# Shaping a nanobody against an XRE family regulator

The target is a transcriptional regulator of the XRE family from Bacillota, or possibly one domain of it. The site is a largely helical surface with adjoining loops, and the binder is a nanobody (VHH).

Target sequence: MPLKFTVRLKQILFERGMTQKELVELTGLRPAAISEFANNRRSVINTEHLVRVAEALNIKDISELIRFEEVKQ

Starting nanobody: QVQLQESGGGLVQAGGSLRLSCAASERTFDRDFSGWFRQAPGREREFLAQIGWSGGETYYAESVKDRTTISRDNAKNTVYLEMNNLNADDTGIYFCAAMEWDEGGQPPPEIYWGQGTQVTVSS

Backbone model:
Amino acid sequence: MPLKFTVRLKQILFERGMTQKELVELTGLRPAAISEFANNRRSVINTEHLVRVAEALNIKDISELIRFEEVKQ
Amino acid sequence: QVQLQESGGGLVQAGGSLRLSCAASERTFDRDFSGWFRQAPGREREFLAQIGWSGGETYYAESVKDRTTISRDNAKNTVYLEMNNLNADDTGIYFCAAMEWDEGGQPPPEIYWGQGTQVTVSS
């Protein structure tokens, strides 16, 4: 069963009505770091960035932010 | 600048259905996330549903997912919300929203909101 790695940041921001700019301000991360994470553009995840995003969004369960999802056939 | 206009609200009987439309002034819905929220008086705005830019990826709030469908017609630049089995708790102002996402690393700072359309469910 094939899986893909999914970053749910865009979905979460939309659900909360929060902009990327607001997240940049809350996390102190560069806009490019937020965008690259959100678009799953990198093969390596920076754990410090992940924690800052989780804290900014008040997320305690990592599976709310990143997941494996089944690829639909 | 994008302008969003909701339509299809009004008075609905309990147990009935609603179908809302959101038209955009520019081609918006084929590039970004868009979706629907609602707000009852004295309550916080509640997310209902969202749809991604190709029309393939949809997400729903758990509380409404069993009776709600979001869809999109790219030719009309319009997003739709259908909700069945309405009850009094569904009364509120329904808002369409869209969020642009900059793939080049400079995210746009804005979410675009419609003016809202009132839905009132009579019991």

Every structure and binding outcome described here comes from computational prediction, not measurement. Residues are numbered sequentially along each chain, without an antibody numbering scheme.

At the start, binder Phe33, Phe37, Phe47, Gln50, Ala97 and Met99 surround target Phe14. From the third binding loop, CDR3, Trp101 lies against target Lys10, Leu13, Gln20 and Ala38, and Glu103 pairs with target Arg41. Each step applies script-chosen substitutions to the parent, meaning the best design so far. Because substitutions arrive together, explanations of their separate effects are inferences.

## The helix face and the loops around it

Step 1 makes S34N and Y59H. In the parent, Ser34 grazes target Phe14 and Tyr59 rests on target Gln11. When the pair is introduced, predicted binding is weakened, and the parent stays. The variant cannot be placed reliably on the target, so no contacts explain the loss.

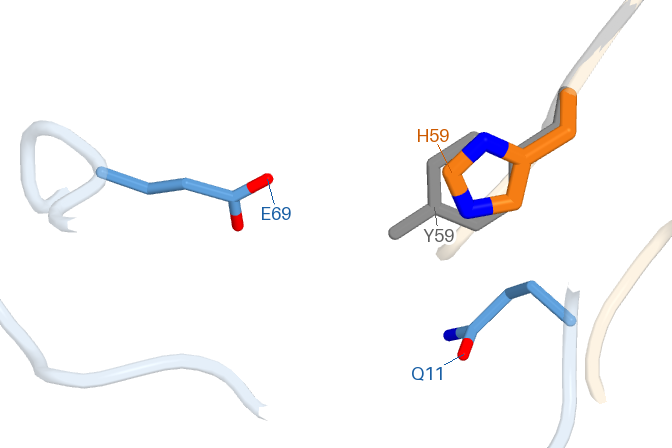
Y59H laid onto the parent's pose near target Gln11 and Glu69, with the old side chain gray, the new one orange and target residues blue. Throughout, dashed lines are the polar contacts of just the one model drawn; only those that persist from model to model count as bonds in the text.

Step 2 makes G55E, D102S and P108L. Binder Gly55 has no lasting contact, Asp102 makes a backbone hydrogen bond to target Ser35, and Pro108 brushes target Gln20. After these substitutions, the binder is predicted to bind tighter, and it becomes the parent. Glu55 forms a salt bridge with target Lys4, while Ser102 keeps the backbone bond and adds hydrogen bonds to target Gln20. Leu108 has no steady partner. Elsewhere, binder Asp32 pairs with target Lys10, and binder Gln50 bonds to the backbone of target Gln11. Matching acids to the target's lysines plausibly contributes.

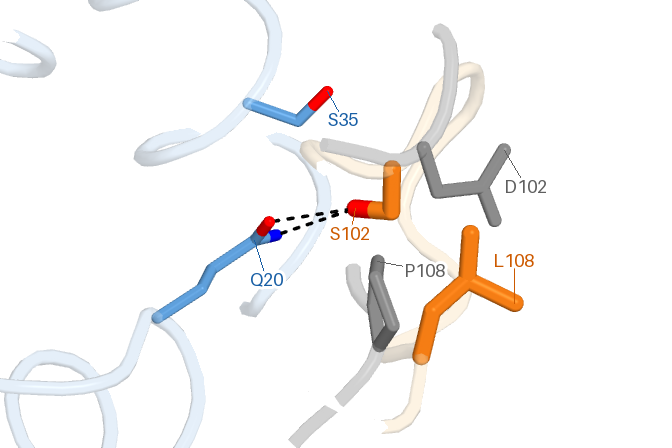
D102S and P108L with target Gln20 and Ser35.

Step 3 makes S34M, M99V and Q106G. Binder Ser34 grazes target Phe14, Met99 lies against target Leu13 and Phe14, and Gln106 has no stable contact. With these in place, predicted binding falls, and they are dropped. Val99 reaches only target Phe14, while Met34 and Gly106 add no contacts. A short, branched valine may not span the hydrophobic patch that methionine covers.

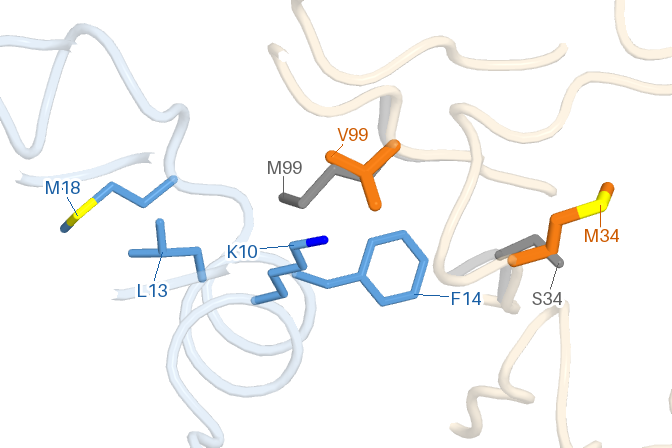
M99V and S34M with target Lys10, Leu13, Phe14 and Met18.

Step 4 makes D30R, S102N, G105A and E110D. Binder Asp30 has no steady partner, Ser102 bonds to target Gln20 and Ser35, Gly105 skims target Pro31, Ala32 and Ser35, and Glu110 rests on target Thr19. With these in place, the binder is predicted to outperform the parent and replaces it. Asp110 keeps that contact and hydrogen-bonds to both the backbone and side chain of target Gln20. Asn102 retains only its backbone bond to that glutamine, and Arg30 and Ala105 make no lasting contact. Binder Trp101 gains a bond to target Ser35, and binder Met99 reaches target Lys10. The shorter acid at 110 may place its carboxylate better for hydrogen bonding.

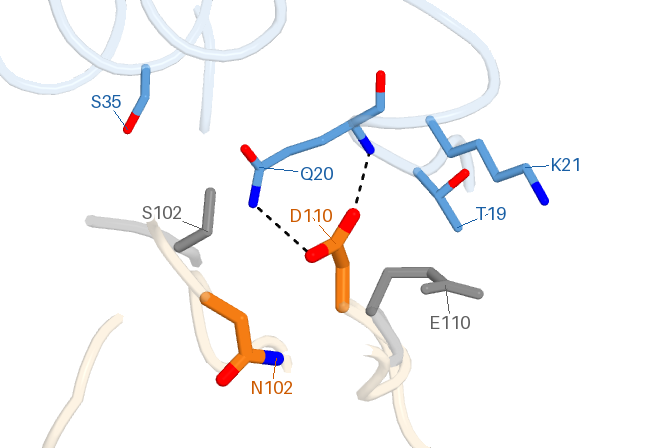
E110D and S102N with target Thr19, Gln20, Lys21 and Ser35.

## The charged rim

Step 5 makes D32T, A98V and E103K. Binder Asp32 forms a salt bridge with target Lys10, Ala98 brushes target Phe14, and Glu103 bonds to target Asn39 and pairs with target Arg41. When these are introduced, predicted binding is greatly weakened, and the parent stays. No dependable pose emerges. Removing both acids, and putting a lysine where it would face an arginine, probably spoils the charge match.

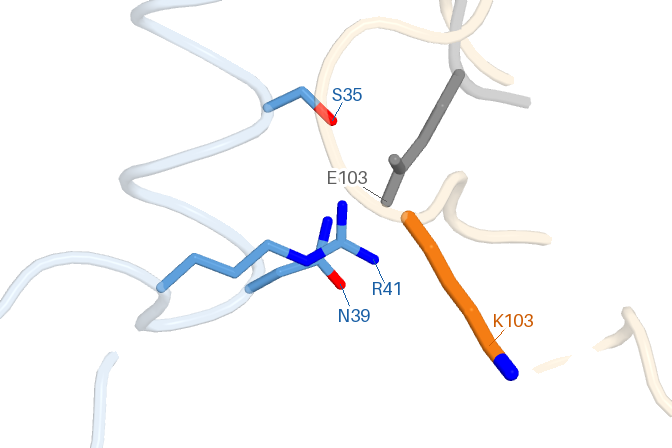
E103K laid onto the parent's pose near target Ser35, Asn39 and Arg41.

Step 6 makes D32H and G35A. Binder Asp32 pairs with target Lys10, and binder Gly35 lightly touches target Phe14. After these substitutions, the binder is expected to bind much more loosely and is set aside. Its placement is uncertain. Either the lost negative charge or the added methyl group could be responsible.

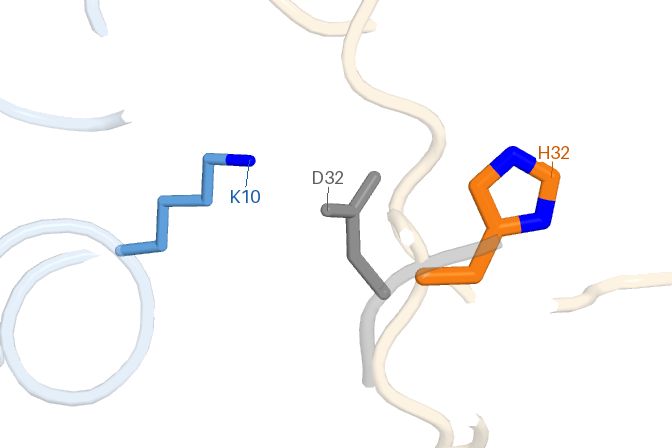
D32H with target Lys10.

## The pocket around target Phe14

Step 7 makes F33Y, S34A and Y59N. Binder Phe33 covers target Lys10, Gln11 and Phe14, Ser34 grazes that phenylalanine, and Tyr59 rests on the glutamine. With these in place, modelled binding falls, and the parent is kept. Tyr33 and Ala34 preserve the old contacts, but Asn59 only skims target Gln11 and Glu15. Binder Gln50 also loses packing and a hydrogen bond with target Gln11, suggesting that a looser hold there is the cost.

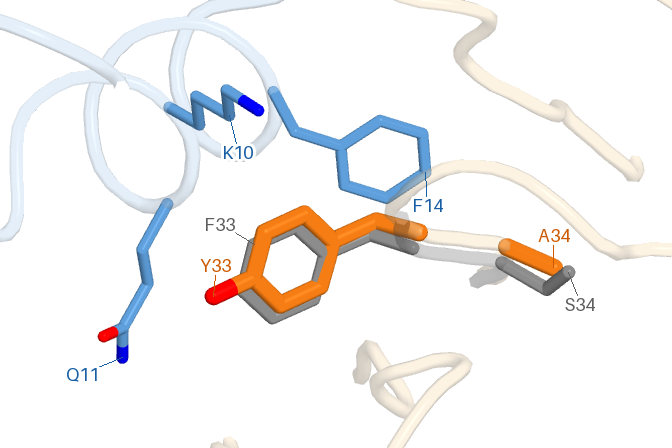
F33Y and S34A with target Lys10, Gln11 and Phe14.

Step 8 makes F33Q and S34P, replacing the ring over target Lys10, Gln11 and Phe14 and the serine beside it. With both in place, the binder is expected to underperform the parent by a wide margin and is discarded. Gln33 and Pro34 make only glancing contact, and binder Asp32 loses its salt bridge. Glutamine lacks the ring's broad nonpolar face, and proline may distort the first binding loop.

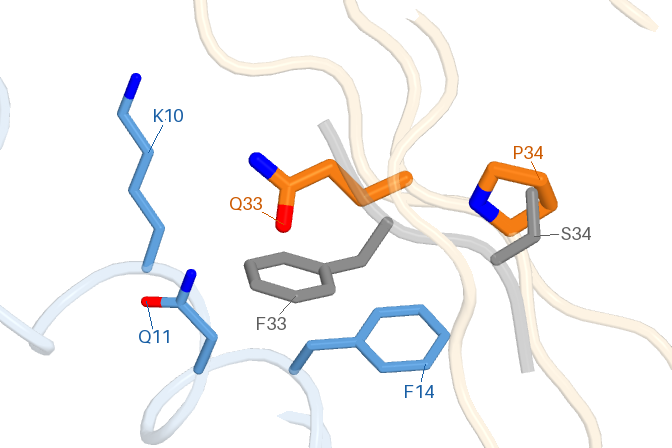
F33Q and S34P with target Lys10, Gln11 and Phe14.

Step 9 makes F33L, A97D and E103A. Binder Phe33 and Ala97 both press against target Phe14, while Glu103 holds target Asn39 and Arg41. When these are introduced, computed binding is severely weakened, so the parent stays. There is no reliable pose to inspect. A carboxylate in a hydrophobic pocket is probably costly, though the missing ring and salt bridge may also matter.

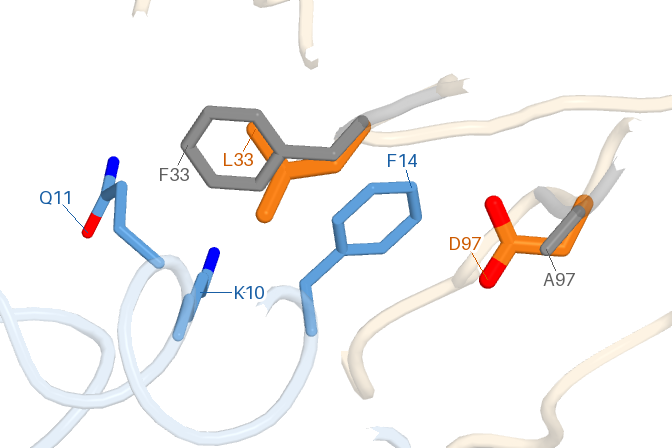
F33L and A97D with target Lys10, Gln11 and Phe14.

Step 10 makes D32E and M99V. Binder Asp32 pairs with target Lys10, and Met99 spans target Lys10, Leu13 and Phe14. After these substitutions, the binder is predicted to bind far more loosely and is not kept. Glu32 preserves the salt bridge, but Val99 touches only target Phe14. The pose shifts, and binder Trp101 leaves target Lys10 and Leu13. New CDR3 contacts elsewhere apparently cannot make up for this lost packing.

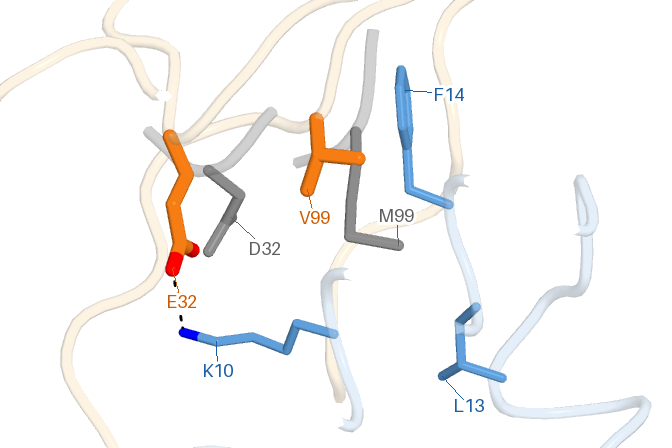
M99V and D32E with target Lys10, Leu13 and Phe14.

Step 11 makes S34W and Y59L. Binder Ser34 grazes target Phe14, and Tyr59 lies on target Gln11. With both in place, predicted binding falls, and the parent remains. Trp34 gains no contact despite its bulk, Leu59 merely brushes target Arg8 and Glu15, and binder Gln50 loses a bond to target Gln11. As in step 7, the cost may lie around that target glutamine.

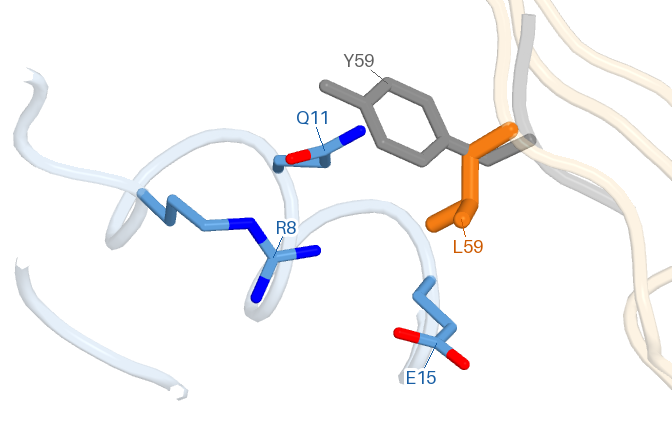
Y59L with target Arg8, Gln11 and Glu15.

Step 12 makes F33W, A97I and M99L, at three binder positions that all sit against target Phe14. With these in place, the binder is predicted to fall far short of the parent and is dropped. No trustworthy pose is found. All three side chains remain hydrophobic, so the likely problem is shape: two grow larger and the third becomes branched.

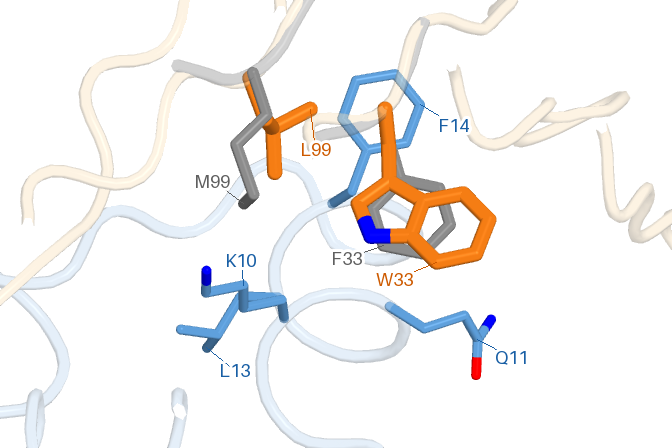
F33W and M99L laid onto the parent's pose near target Lys10, Gln11, Leu13 and Phe14.

Step 13 makes F33Y, G35A and E103R. Binder Phe33 lies on target Phe14, which Gly35 just touches, and Glu103 holds target Asn39 and Arg41. When these are introduced, predicted binding is greatly weakened, and the parent stays. The pose is unresolved. Since Tyr33 keeps its contacts in step 7, crowding by Ala35 or repulsion between the two arginines is the likelier cause.

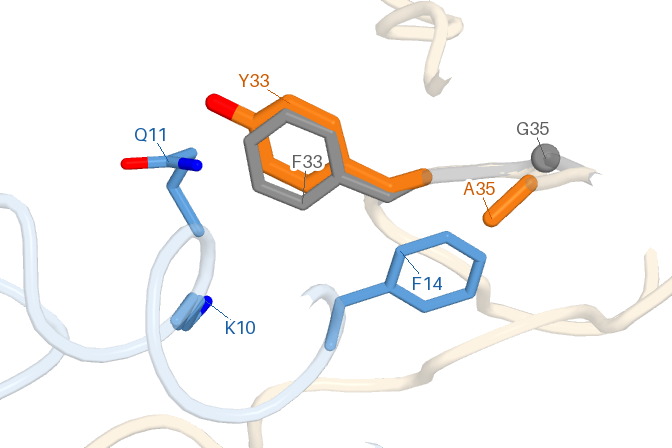
F33Y and G35A laid onto the parent's pose near target Lys10, Gln11 and Phe14.

Step 14 makes F33N and Y59F. Binder Phe33 covers target Lys10, Gln11 and Phe14, and Tyr59 shares the glutamine. After these substitutions, the binder is predicted to bind more loosely and is set aside. Asn33 retains only target Phe14. Phe59 still rests on target Gln11, yet binder Gln50 and Trp101 each lose a hydrogen bond. The parent's ring at 33 or hydroxyl at 59 may help position nearby side chains.

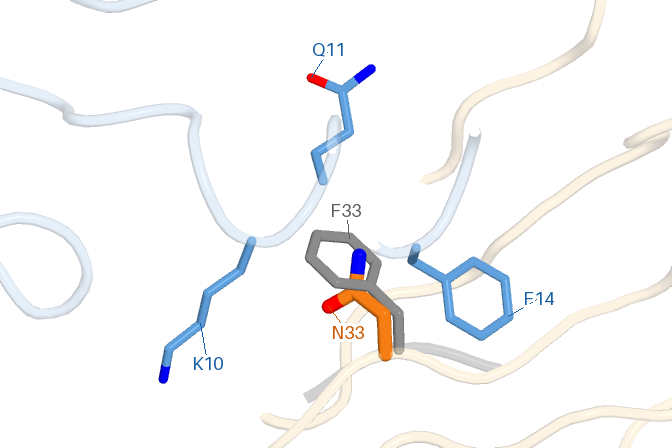
F33N with target Lys10, Gln11 and Phe14.

Step 15 makes S34A and G35A, at binder positions that only skim target Phe14. With both in place, modelled binding falls sharply, and neither is kept. The variant has no reliable pose. Ala34 is compatible with a pose in step 7, whereas every variant carrying Ala35 lacks one. Glycine may leave room for the target's ring or permit a backbone shape that alanine resists.

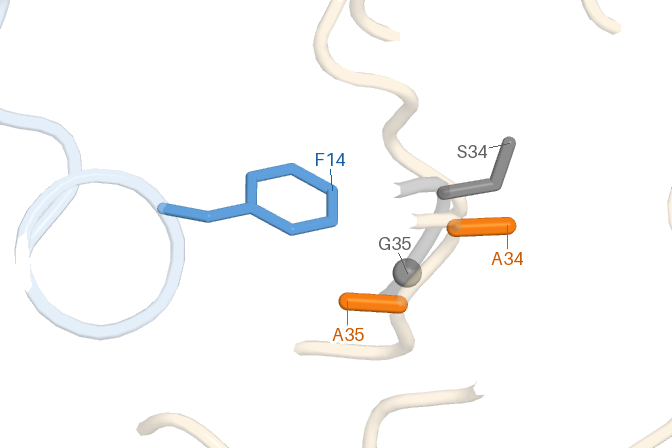
G35A and S34A with target Phe14.

## CDR3 and the edge at target Gln11

Step 16 makes Y59E, W101I and D110N. Binder Tyr59 rests on target Gln11, Trp101 spreads across target Lys10, Leu13, Gln20, Ile34, Ser35 and Ala38, and Asp110 holds target Thr19 and Gln20. With these in place, the binder is predicted to underperform the parent greatly and is discarded. Ile101 reaches only target Lys10, and Asn110 loses the bond to the side chain of target Gln20. Glu59 pairs with target Arg8 but sits near the like charge of target Glu15. Losing the broad indole ring is probably a major cost.

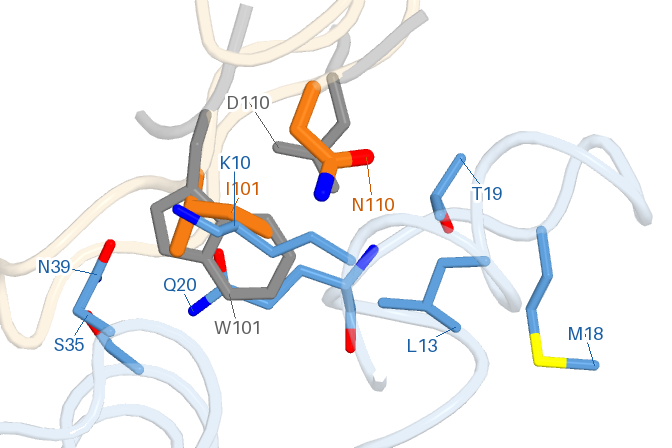
W101I and D110N with target Lys10, Leu13, Met18, Thr19, Gln20, Ser35 and Asn39.

Step 17 makes A105P and I111L. Binder Ala105 has no lasting contact, and Ile111 lies against target Gly17. When the pair is introduced, predicted binding is improved, and the variant becomes the parent. Leu111 contacts target Phe14, Gly17 and Thr19, perhaps because branching farther from the backbone suits this surface. Pro105 has no steady partner but might stiffen the loop.

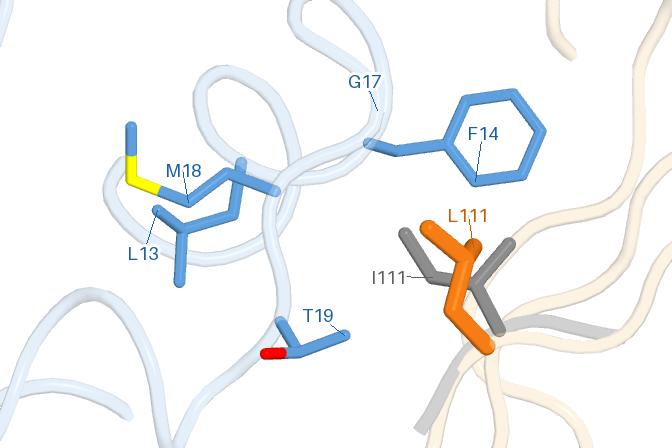
I111L with target Leu13, Phe14, Gly17, Met18 and Thr19.

Step 18 makes Y59V and M99V. Binder Tyr59 rests on target Gln11, and Met99 spans target Lys10, Leu13 and Phe14. After these substitutions, the binder is expected to bind much more loosely, and the parent stays. Val59 scarcely reaches the target, Val99 keeps only target Phe14, and binder Gln50 loses its hydrogen bonds to target Gln11. Valine appears too short at both positions.

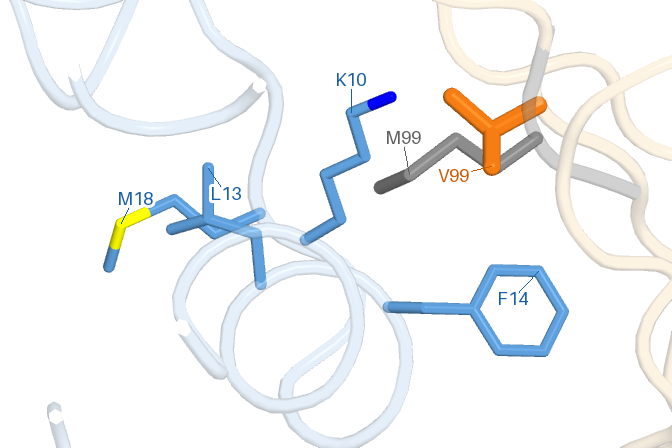
M99V with target Lys10, Leu13, Phe14 and Met18.

## The whole interface

The best design comes from step 17 and carries D30R, G55E, D102N, G105P, P108L, E110D and I111L relative to the start. It is predicted to bind far better than the starting nanobody, with a confidently modelled interface.

Final nanobody: QVQLQESGGGLVQAGGSLRLSCAASERTFRRDFSGWFRQAPGREREFLAQIGWSEGETYYAESVKDRTTISRDNAKNTVYLEMNNLNADDTGIYFCAAMEWNEGPQPLPDLYWGQGTQVTVSS

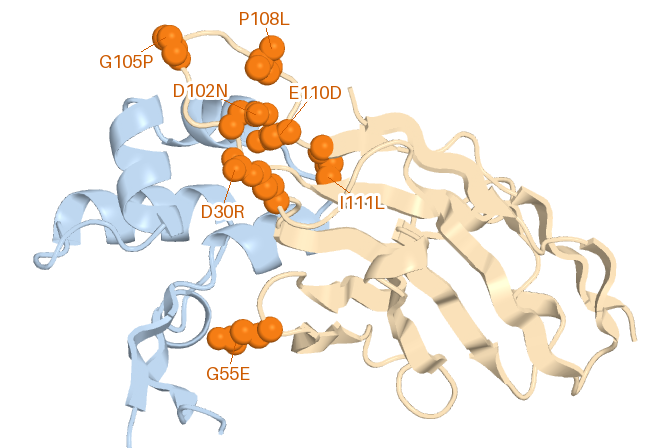
The final complex, with the target pale blue, the binder pale orange and side chains that differ from the start as orange spheres.

The predictions favor a closely fitted, mostly hydrophobic pocket around target Phe14. The binder supplies aromatic rings at 33, 37 and 47, small residues in Gly35 and Ala97, a long unbranched Met99, and Leu111. Beside the pocket, they favor the broad ring of binder Trp101, and binder Gln50 and Tyr59 against target Gln11.

Around this core, they favor binder acids at 32, 55 and 103, facing target Lys10, Lys4 and Arg41 respectively, and a short acid at 110 that hydrogen-bonds to target Gln20.

Although no substitution is tested alone, the predictions argue against enlarging binder positions 35 or 97, shortening 99, replacing Phe33, Tyr59 or Trp101, and removing or reversing the charges at 32 and 103.